Scientist: A histidine on one of the target's helices sits against the nanobody's CDR2, with hydrophobic side chains nearby. The target is an arachnid general transcription factor 3C polypeptide 3.

Target sequence: MDQNEEYGEYMCILKEHPNDPFAIFCVGITFIHMACQKFATKRHFLTIQGFEFLVRYSKMKGENQETFYNIGRALHQLGIKDAAIHYYKKALFSSPLITGPERDIFDLRREIAYNLCLIYQASGAMDLVYMYSRKYIVV

Starting nanobody: QVQLQESGGGLVQPGGSLRLSCAASGSISSFLIMGWYRQAPGKQRELVAAIYSDGSTEYADSVKGRFTISRDNAKNTVYLQMNSLKPEDTAVYYCTALEGLRFLMYWGQGTQVTVSS

Computed backbone of the complex, before any changes:
Amino acid sequence: MDQNEEYGEYMCILKEHPNDPFAIFCVGITFIHMACQKFATKRHFLTIQGFEFLVRYSKMKGENQETFYNIGRALHQLGIKDAAIHYYKKALFSSPLITGPERDIFDLRREIAYNLCLIYQASGAMDLVYMYSRKYIVV
Amino acid sequence: QVQLQESGGGLVQPGGSLRLSCAASGSISSFLIMGWYRQAPGKQRELVAAIYSDGSTEYADSVKGRFTISRDNAKNTVYLQMNSLKPEDTAVYYCTALEGLRFLMYWGQGTQVTVSS
């Protein structure tokens, strides 16, 4: 499904459910993906529009592992690596919303650490790659 | 708290010029993007100009070549130089700023620009 079709489908969901955090996030991230296309026109306008939705998503969902991870992914896609690292680290130190026997299924620490390793490997910080990989990925 | 304050709006004749300023105050880090929206009566607000932290700029097609956005990072201030003003530029102009590290978006209160004979 191309990005224009995804945008149209999420906007239809928003018409019926205007406060659905999933639809708000998906519209926001679709704007970010459009801004990252190689020949995108109005890249900064698309980025602003994406941020409007993602800030709204963040306020609706609050401070938690999932929210920080999703913000980190958006910043990572935009190439804003220092901010992405900041949010990935906030996500690592956050607890998942679910506790008890299902916690491991919803714990995002492995996924977060993997994305941190991608950033650190690209910058040559191999000591950090090994540290995060050993602590969160291999174990 | 961060506050954005616009200034420089007013009444001007067609073909005239205005310079809008938007200064950020409060406890801030650097902004990723600063920009200007406008909203004319009965219309949806529209993005007019944006400037990214690396200094690159974008403009709406309706103002390209007439408006220039710039920023002074030391003062956390963004400017909009508006030349060759037309009656259709009449609107309330709002400043906005995106703060990447706190993941927040700030808005000014707006400043009226009226282009009329």

Colleague: That histidine is His44, numbering each chain sequentially rather than by an antibody scheme. All structures and binding changes here are predictions, not measurements.

Scientist: Each mutant builds on the best design so far. In the binder's CDR3, Arg102 makes a backbone hydrogen bond with target Tyr87. Is it true that p.Arg102Lys would leave binding unaffected?

Colleague: Yes, essentially unaffected in the prediction. Lysine keeps the charge and the backbone bond, which probably explains it. The starting design stays.

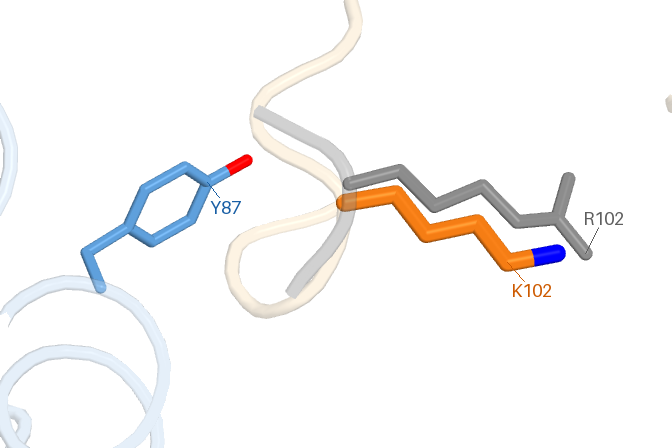
The p.Arg102Lys site with target Tyr87, showing the old side chain in gray, the new in orange and target residues in blue. In every panel, a dashed line is a polar contact in that particular model; only those that persist from model to model count as bonds in the text.

Scientist: Binder Ile33, in CDR1, touches target Thr47 and Ile48, while Tyr52, in CDR2, rests on His44. With p.Ile33Phe, p.Tyr52Gly and p.Arg102Lys together, should binding hold, rise or fall?

Colleague: It is likely to rise, and all three are carried forward. Phe33 additionally reaches target His44, which Gly52 only grazes, and binder Ser56 and Glu58 gain hydrogen bonds to that histidine. Removing one ring may make room for another, but the contributions of positions 33 and 52 cannot be separated.

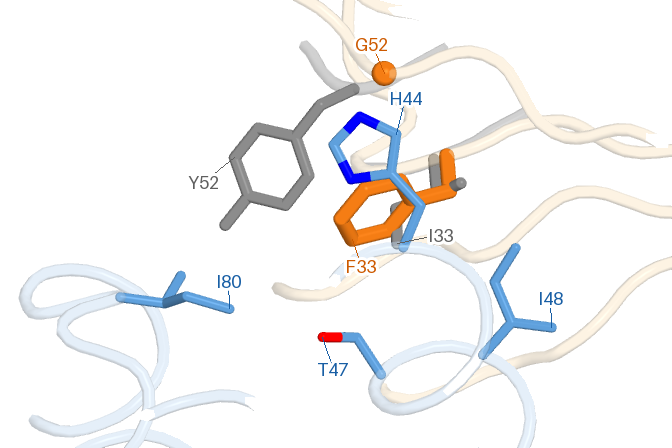
Mutations p.Ile33Phe and p.Tyr52Gly with target His44, Thr47, Ile48 and Ile80.

Scientist: Leu101, in CDR3, contacts target Ala83 and His86. Is binding enhanced by p.Leu101Asp?

Colleague: No, it is predicted to be essentially unaltered, so leucine stays. Aspartate hardly reaches target Ala83, and some neighboring contacts loosen, suggesting that this packing contributes little.

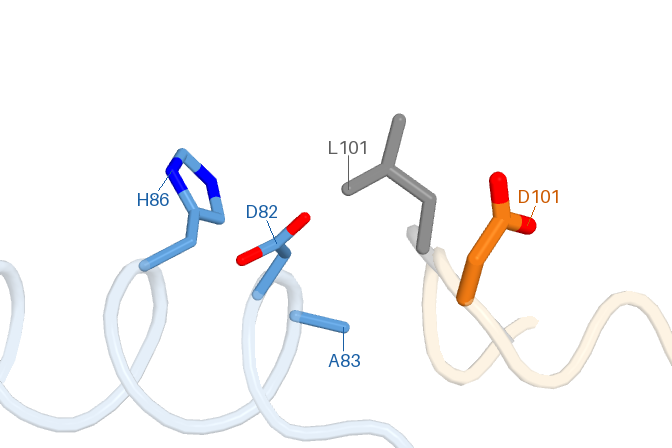
Mutation p.Leu101Asp with target Asp82, Ala83 and His86.

Scientist: Binder Phe33 lies against target His44, Thr47 and Ile48. How would you classify p.Phe33Arg: enhancing, neutral or detrimental?

Colleague: Strongly detrimental in the prediction, and it is dropped. No reliable bound arrangement emerges. Burying a charge against this largely uncharged patch is plausibly costly.

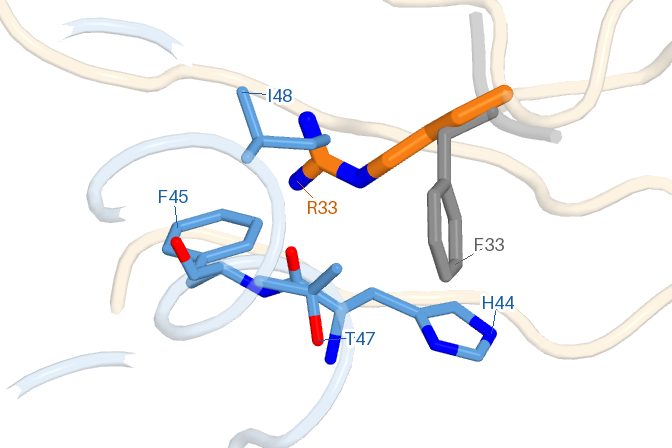
Mutation p.Phe33Arg, overlaid on the earlier design's pose, with target His44, Phe45, Thr47 and Ile48.

Scientist: Tyr59, in CDR2, has a backbone hydrogen bond with target Lys42. Would p.Tyr59His leave binding unaffected?

Colleague: Yes, the model shows little change, and tyrosine stays. Histidine merely brushes target Lys42 and Phe45, so the bond seems dispensable.

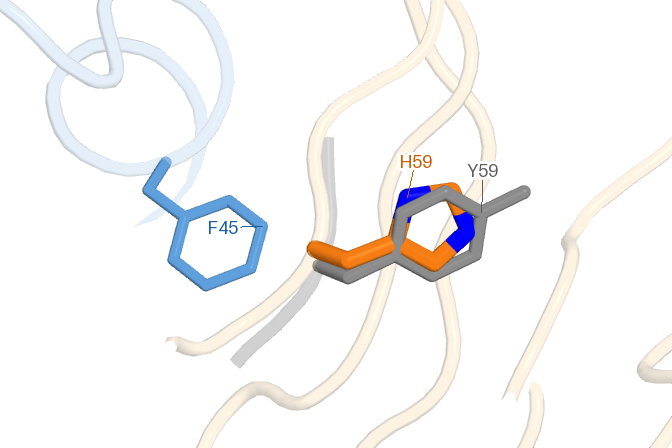
Mutation p.Tyr59His with target Phe45.

Scientist: In CDR1, Leu32 touches target Ile80. In CDR3, Leu98 touches target Ile48 and Phe51, and Leu101 touches Ala83 and His86. Is a mutant with p.Leu32Met, p.Leu98Tyr and p.Leu101Ile expected to keep, gain or lose binding?

Colleague: It is likely to lose binding, so the leucines remain. Met32 and Ile101 make no lasting contact, Tyr98 retains only target Phe51, and binder Lys102 loses its bond to Tyr87. Poorer hydrophobic fit may be responsible, though no single mutation can be blamed.

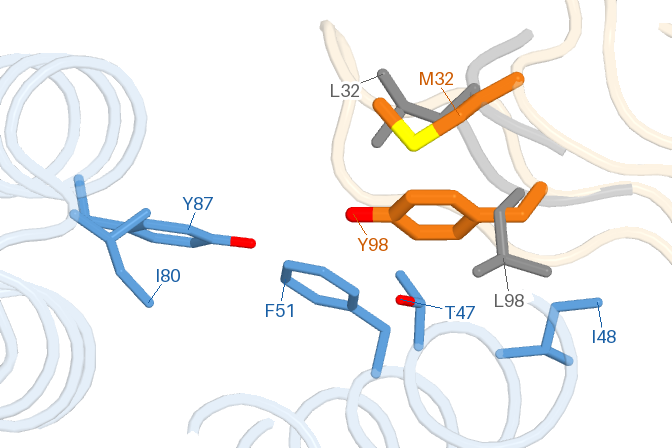
Mutations p.Leu98Tyr and p.Leu32Met with target Thr47, Ile48, Phe51, Ile80 and Tyr87.

Scientist: Back at binder Tyr59, with its backbone bond to target Lys42, does p.Tyr59Glu enhance binding?

Colleague: No, computed binding is essentially unaltered, and tyrosine stays. The backbone bond persists, but no salt bridge to that lysine appears, so the charge seems to go unused.

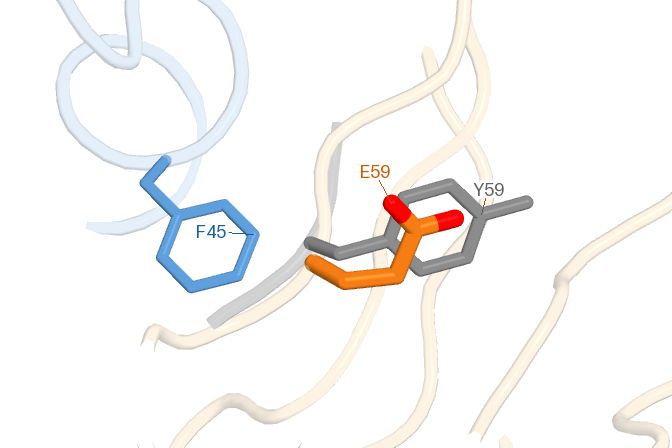
Mutation p.Tyr59Glu with target Phe45.

Scientist: Met105, in CDR3, lies against target Glu52. Is p.Met105Tyr enhancing, neutral or detrimental?

Colleague: Neutral, by prediction, so methionine stays. The ring keeps target Glu52 and adds Val55, while binder Glu58 loses a hydrogen bond to His44. The gains and losses may cancel.

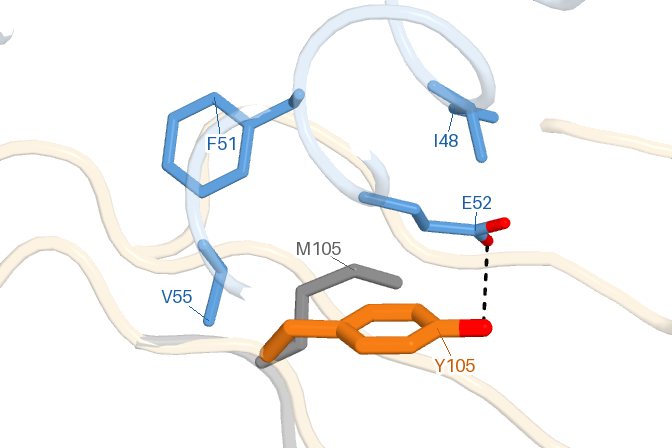
Mutation p.Met105Tyr with target Ile48, Phe51, Glu52 and Val55.

Scientist: Glu58, in CDR2, hydrogen-bonds to the backbone of target Arg43, His44 and Phe45, bonds further to His44 and touches Lys42. Is it true that p.Glu58Asp would leave binding unaffected?

Colleague: Yes, predicted binding is about the same, and glutamate stays. Aspartate keeps the bonds to the target's Arg43 and His44 backbone. A shorter acid apparently suffices at this helix start, where exposed backbone amides welcome negative charge.

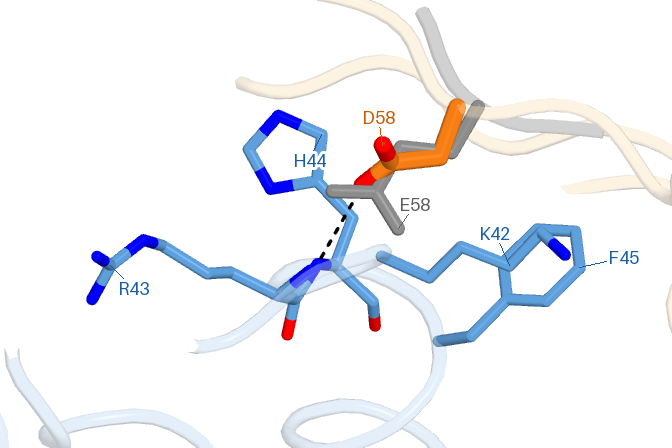
Mutation p.Glu58Asp with target Lys42, Arg43, His44 and Phe45.

Scientist: Consider binder Phe33 again, against target His44, Thr47 and Ile48. Should p.Phe33Met keep, gain or lose binding?

Colleague: It is likely to gain, and becomes the best design so far. Methionine touches the same residues, so those contacts alone do not explain it, although binder Leu101 adds a backbone bond to target Tyr87. A flexible, uncharged chain may fit better than a rigid ring, without arginine's burial cost.

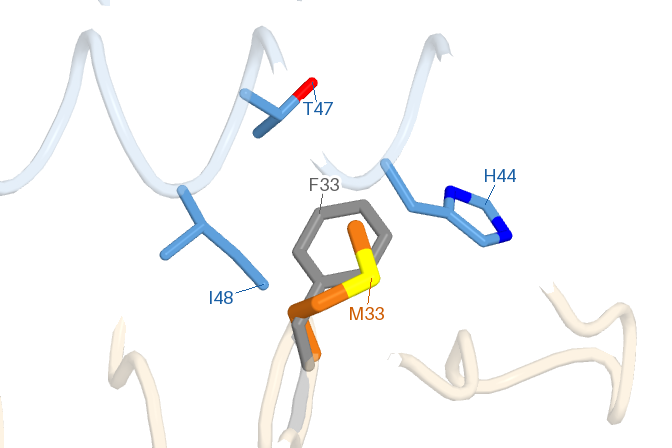
Mutation p.Phe33Met with target His44, Thr47 and Ile48.

Scientist: Binder Tyr59 now only skims target Lys42 and Phe45. Is binding enhanced by p.Tyr59Lys?

Colleague: No, it is essentially unaltered in the model, and tyrosine stays. Lysine is just as peripheral, which may be why either charge is tolerated here.

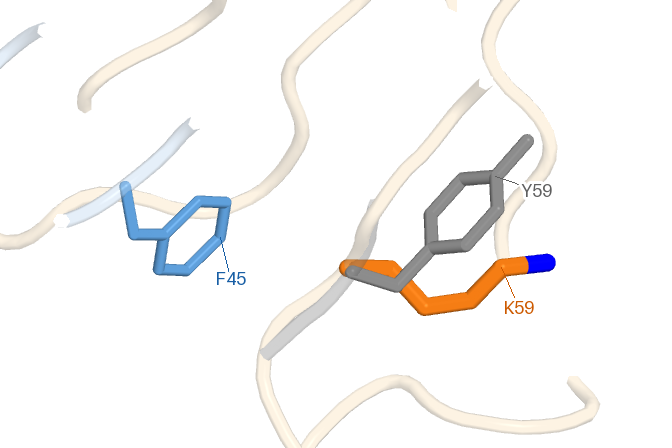
Mutation p.Tyr59Lys with target Phe45.

Scientist: Binder Gly52 scarcely meets target His44. How would you classify p.Gly52Ser?

Colleague: As neutral for predicted binding, so glycine stays. Serine does settle against the histidine, but that small contact appears to add little.

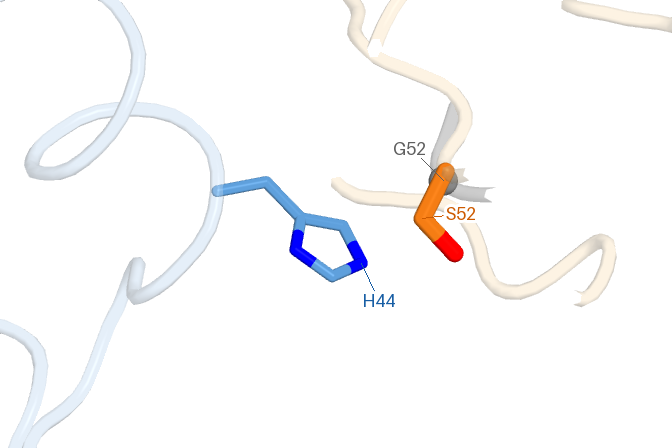
Mutation p.Gly52Ser with target His44.

Scientist: With binder Tyr59 still at the fringe of target Lys42 and Phe45, would p.Tyr59Thr leave binding unaffected?

Colleague: Yes, no real change is expected, and tyrosine stays. The backbone bond to target Lys42 returns, yet neither that bond nor the side chain seems to matter much.

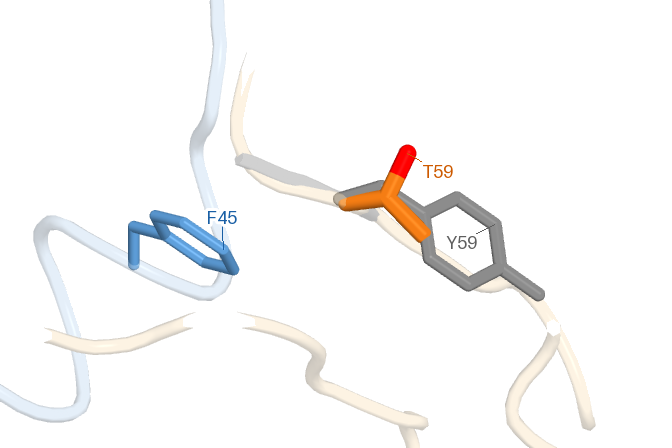
Mutation p.Tyr59Thr with target Phe45.

Scientist: In CDR3, Gly100 grazes target Phe51, Leu75, Ala83 and Tyr87, and Leu101 contacts Ala83, His86 and Tyr87. Phe103 nestles among target Phe51, Leu54, Val55, Ser58, Ile71, Leu75 and Tyr87. Do p.Gly100Val, p.Leu101Tyr and p.Phe103Ser together keep, gain or lose binding?

Colleague: They are likely to keep it, and none is adopted. Ser103 has no stable contact, but binder Leu104 takes over target Phe51, Val55 and Ile71. Val100 meets target Leu75 and Ala83, while Tyr101 touches Asp82 and Ala83 and makes a backbone bond with His86. The loop seems to compensate for the missing ring.

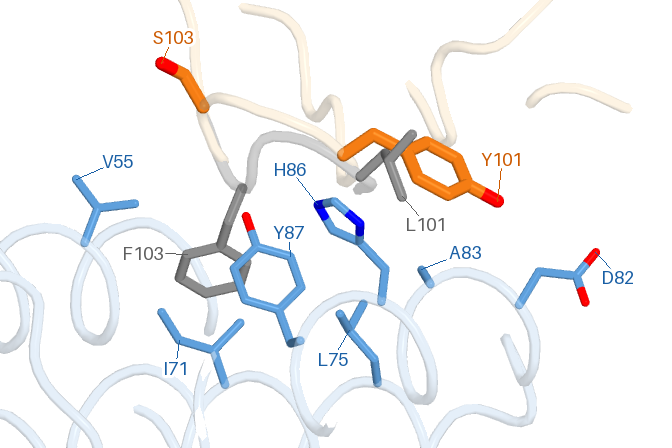
Mutations p.Phe103Ser and p.Leu101Tyr with target Val55, Ile71, Leu75, Asp82, Ala83, His86 and Tyr87.

Scientist: Binder Phe103 therefore still occupies that hydrophobic pocket by target Phe51. Is binding enhanced by p.Phe103Tyr?

Colleague: Yes, the prediction is enhanced binding, and the mutation is kept. The pose shifts, placing Tyr103 against target Thr47, Phe51, Ile80 and Ala83. Binder Leu101 gains target Asp82 and Leu104 gains His86, while Leu32 loses Phe51 and Ile80. The hydroxyl may disfavor the old pocket, and the gain may come from the whole rearrangement.

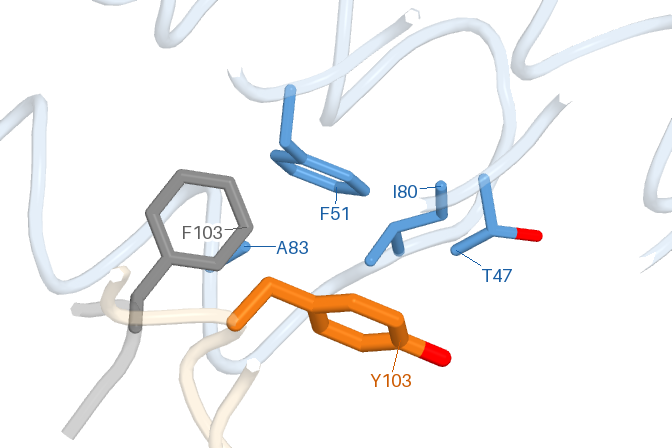
Mutation p.Phe103Tyr, with the old binder overlaid on the new pose, beside target Thr47, Phe51, Ile80 and Ala83.

Scientist: Which design is best overall?

Colleague: That last mutant, which differs from the start by p.Ile33Met, p.Tyr52Gly, p.Arg102Lys and p.Phe103Tyr. It is predicted to bind far better, with a confidently modelled interface.

Final nanobody: QVQLQESGGGLVQPGGSLRLSCAASGSISSFLMMGWYRQAPGKQRELVAAIGSDGSTEYADSVKGRFTISRDNAKNTVYLQMNSLKPEDTAVYYCTALEGLKYLMYWGQGTQVTVSS

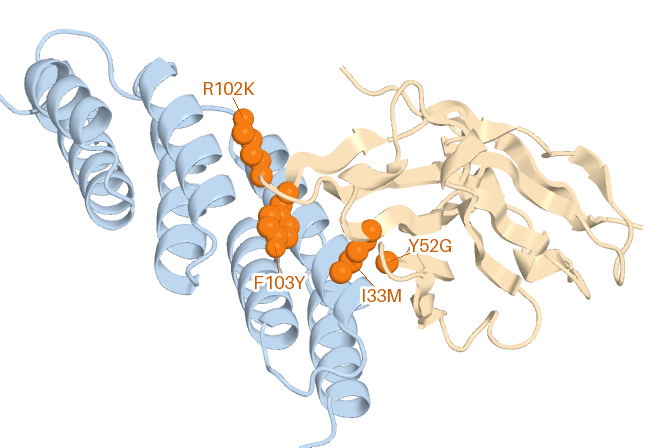
The final complex, with the target pale blue, the binder pale orange and side chains that differ from the start as orange spheres.

Scientist: What does this target want from a binder?

Colleague: The predictions favor a flexible hydrophobic side chain at binder position 33, against target His44, Thr47 and Ile48, with a small residue at 52 alongside. They favor tyrosine at 103, sharing target Phe51 with binder Leu98, and an acid at 58 for the backbone around target His44. The framework contributes too, though it was not varied: Leu47 covers target Phe45 and Ile48, and Arg45 forms a salt bridge with target Glu52. Binder position 59 is permissive. The predictions argue against arginine at 33, and against combining Met32, Tyr98 and Ile101.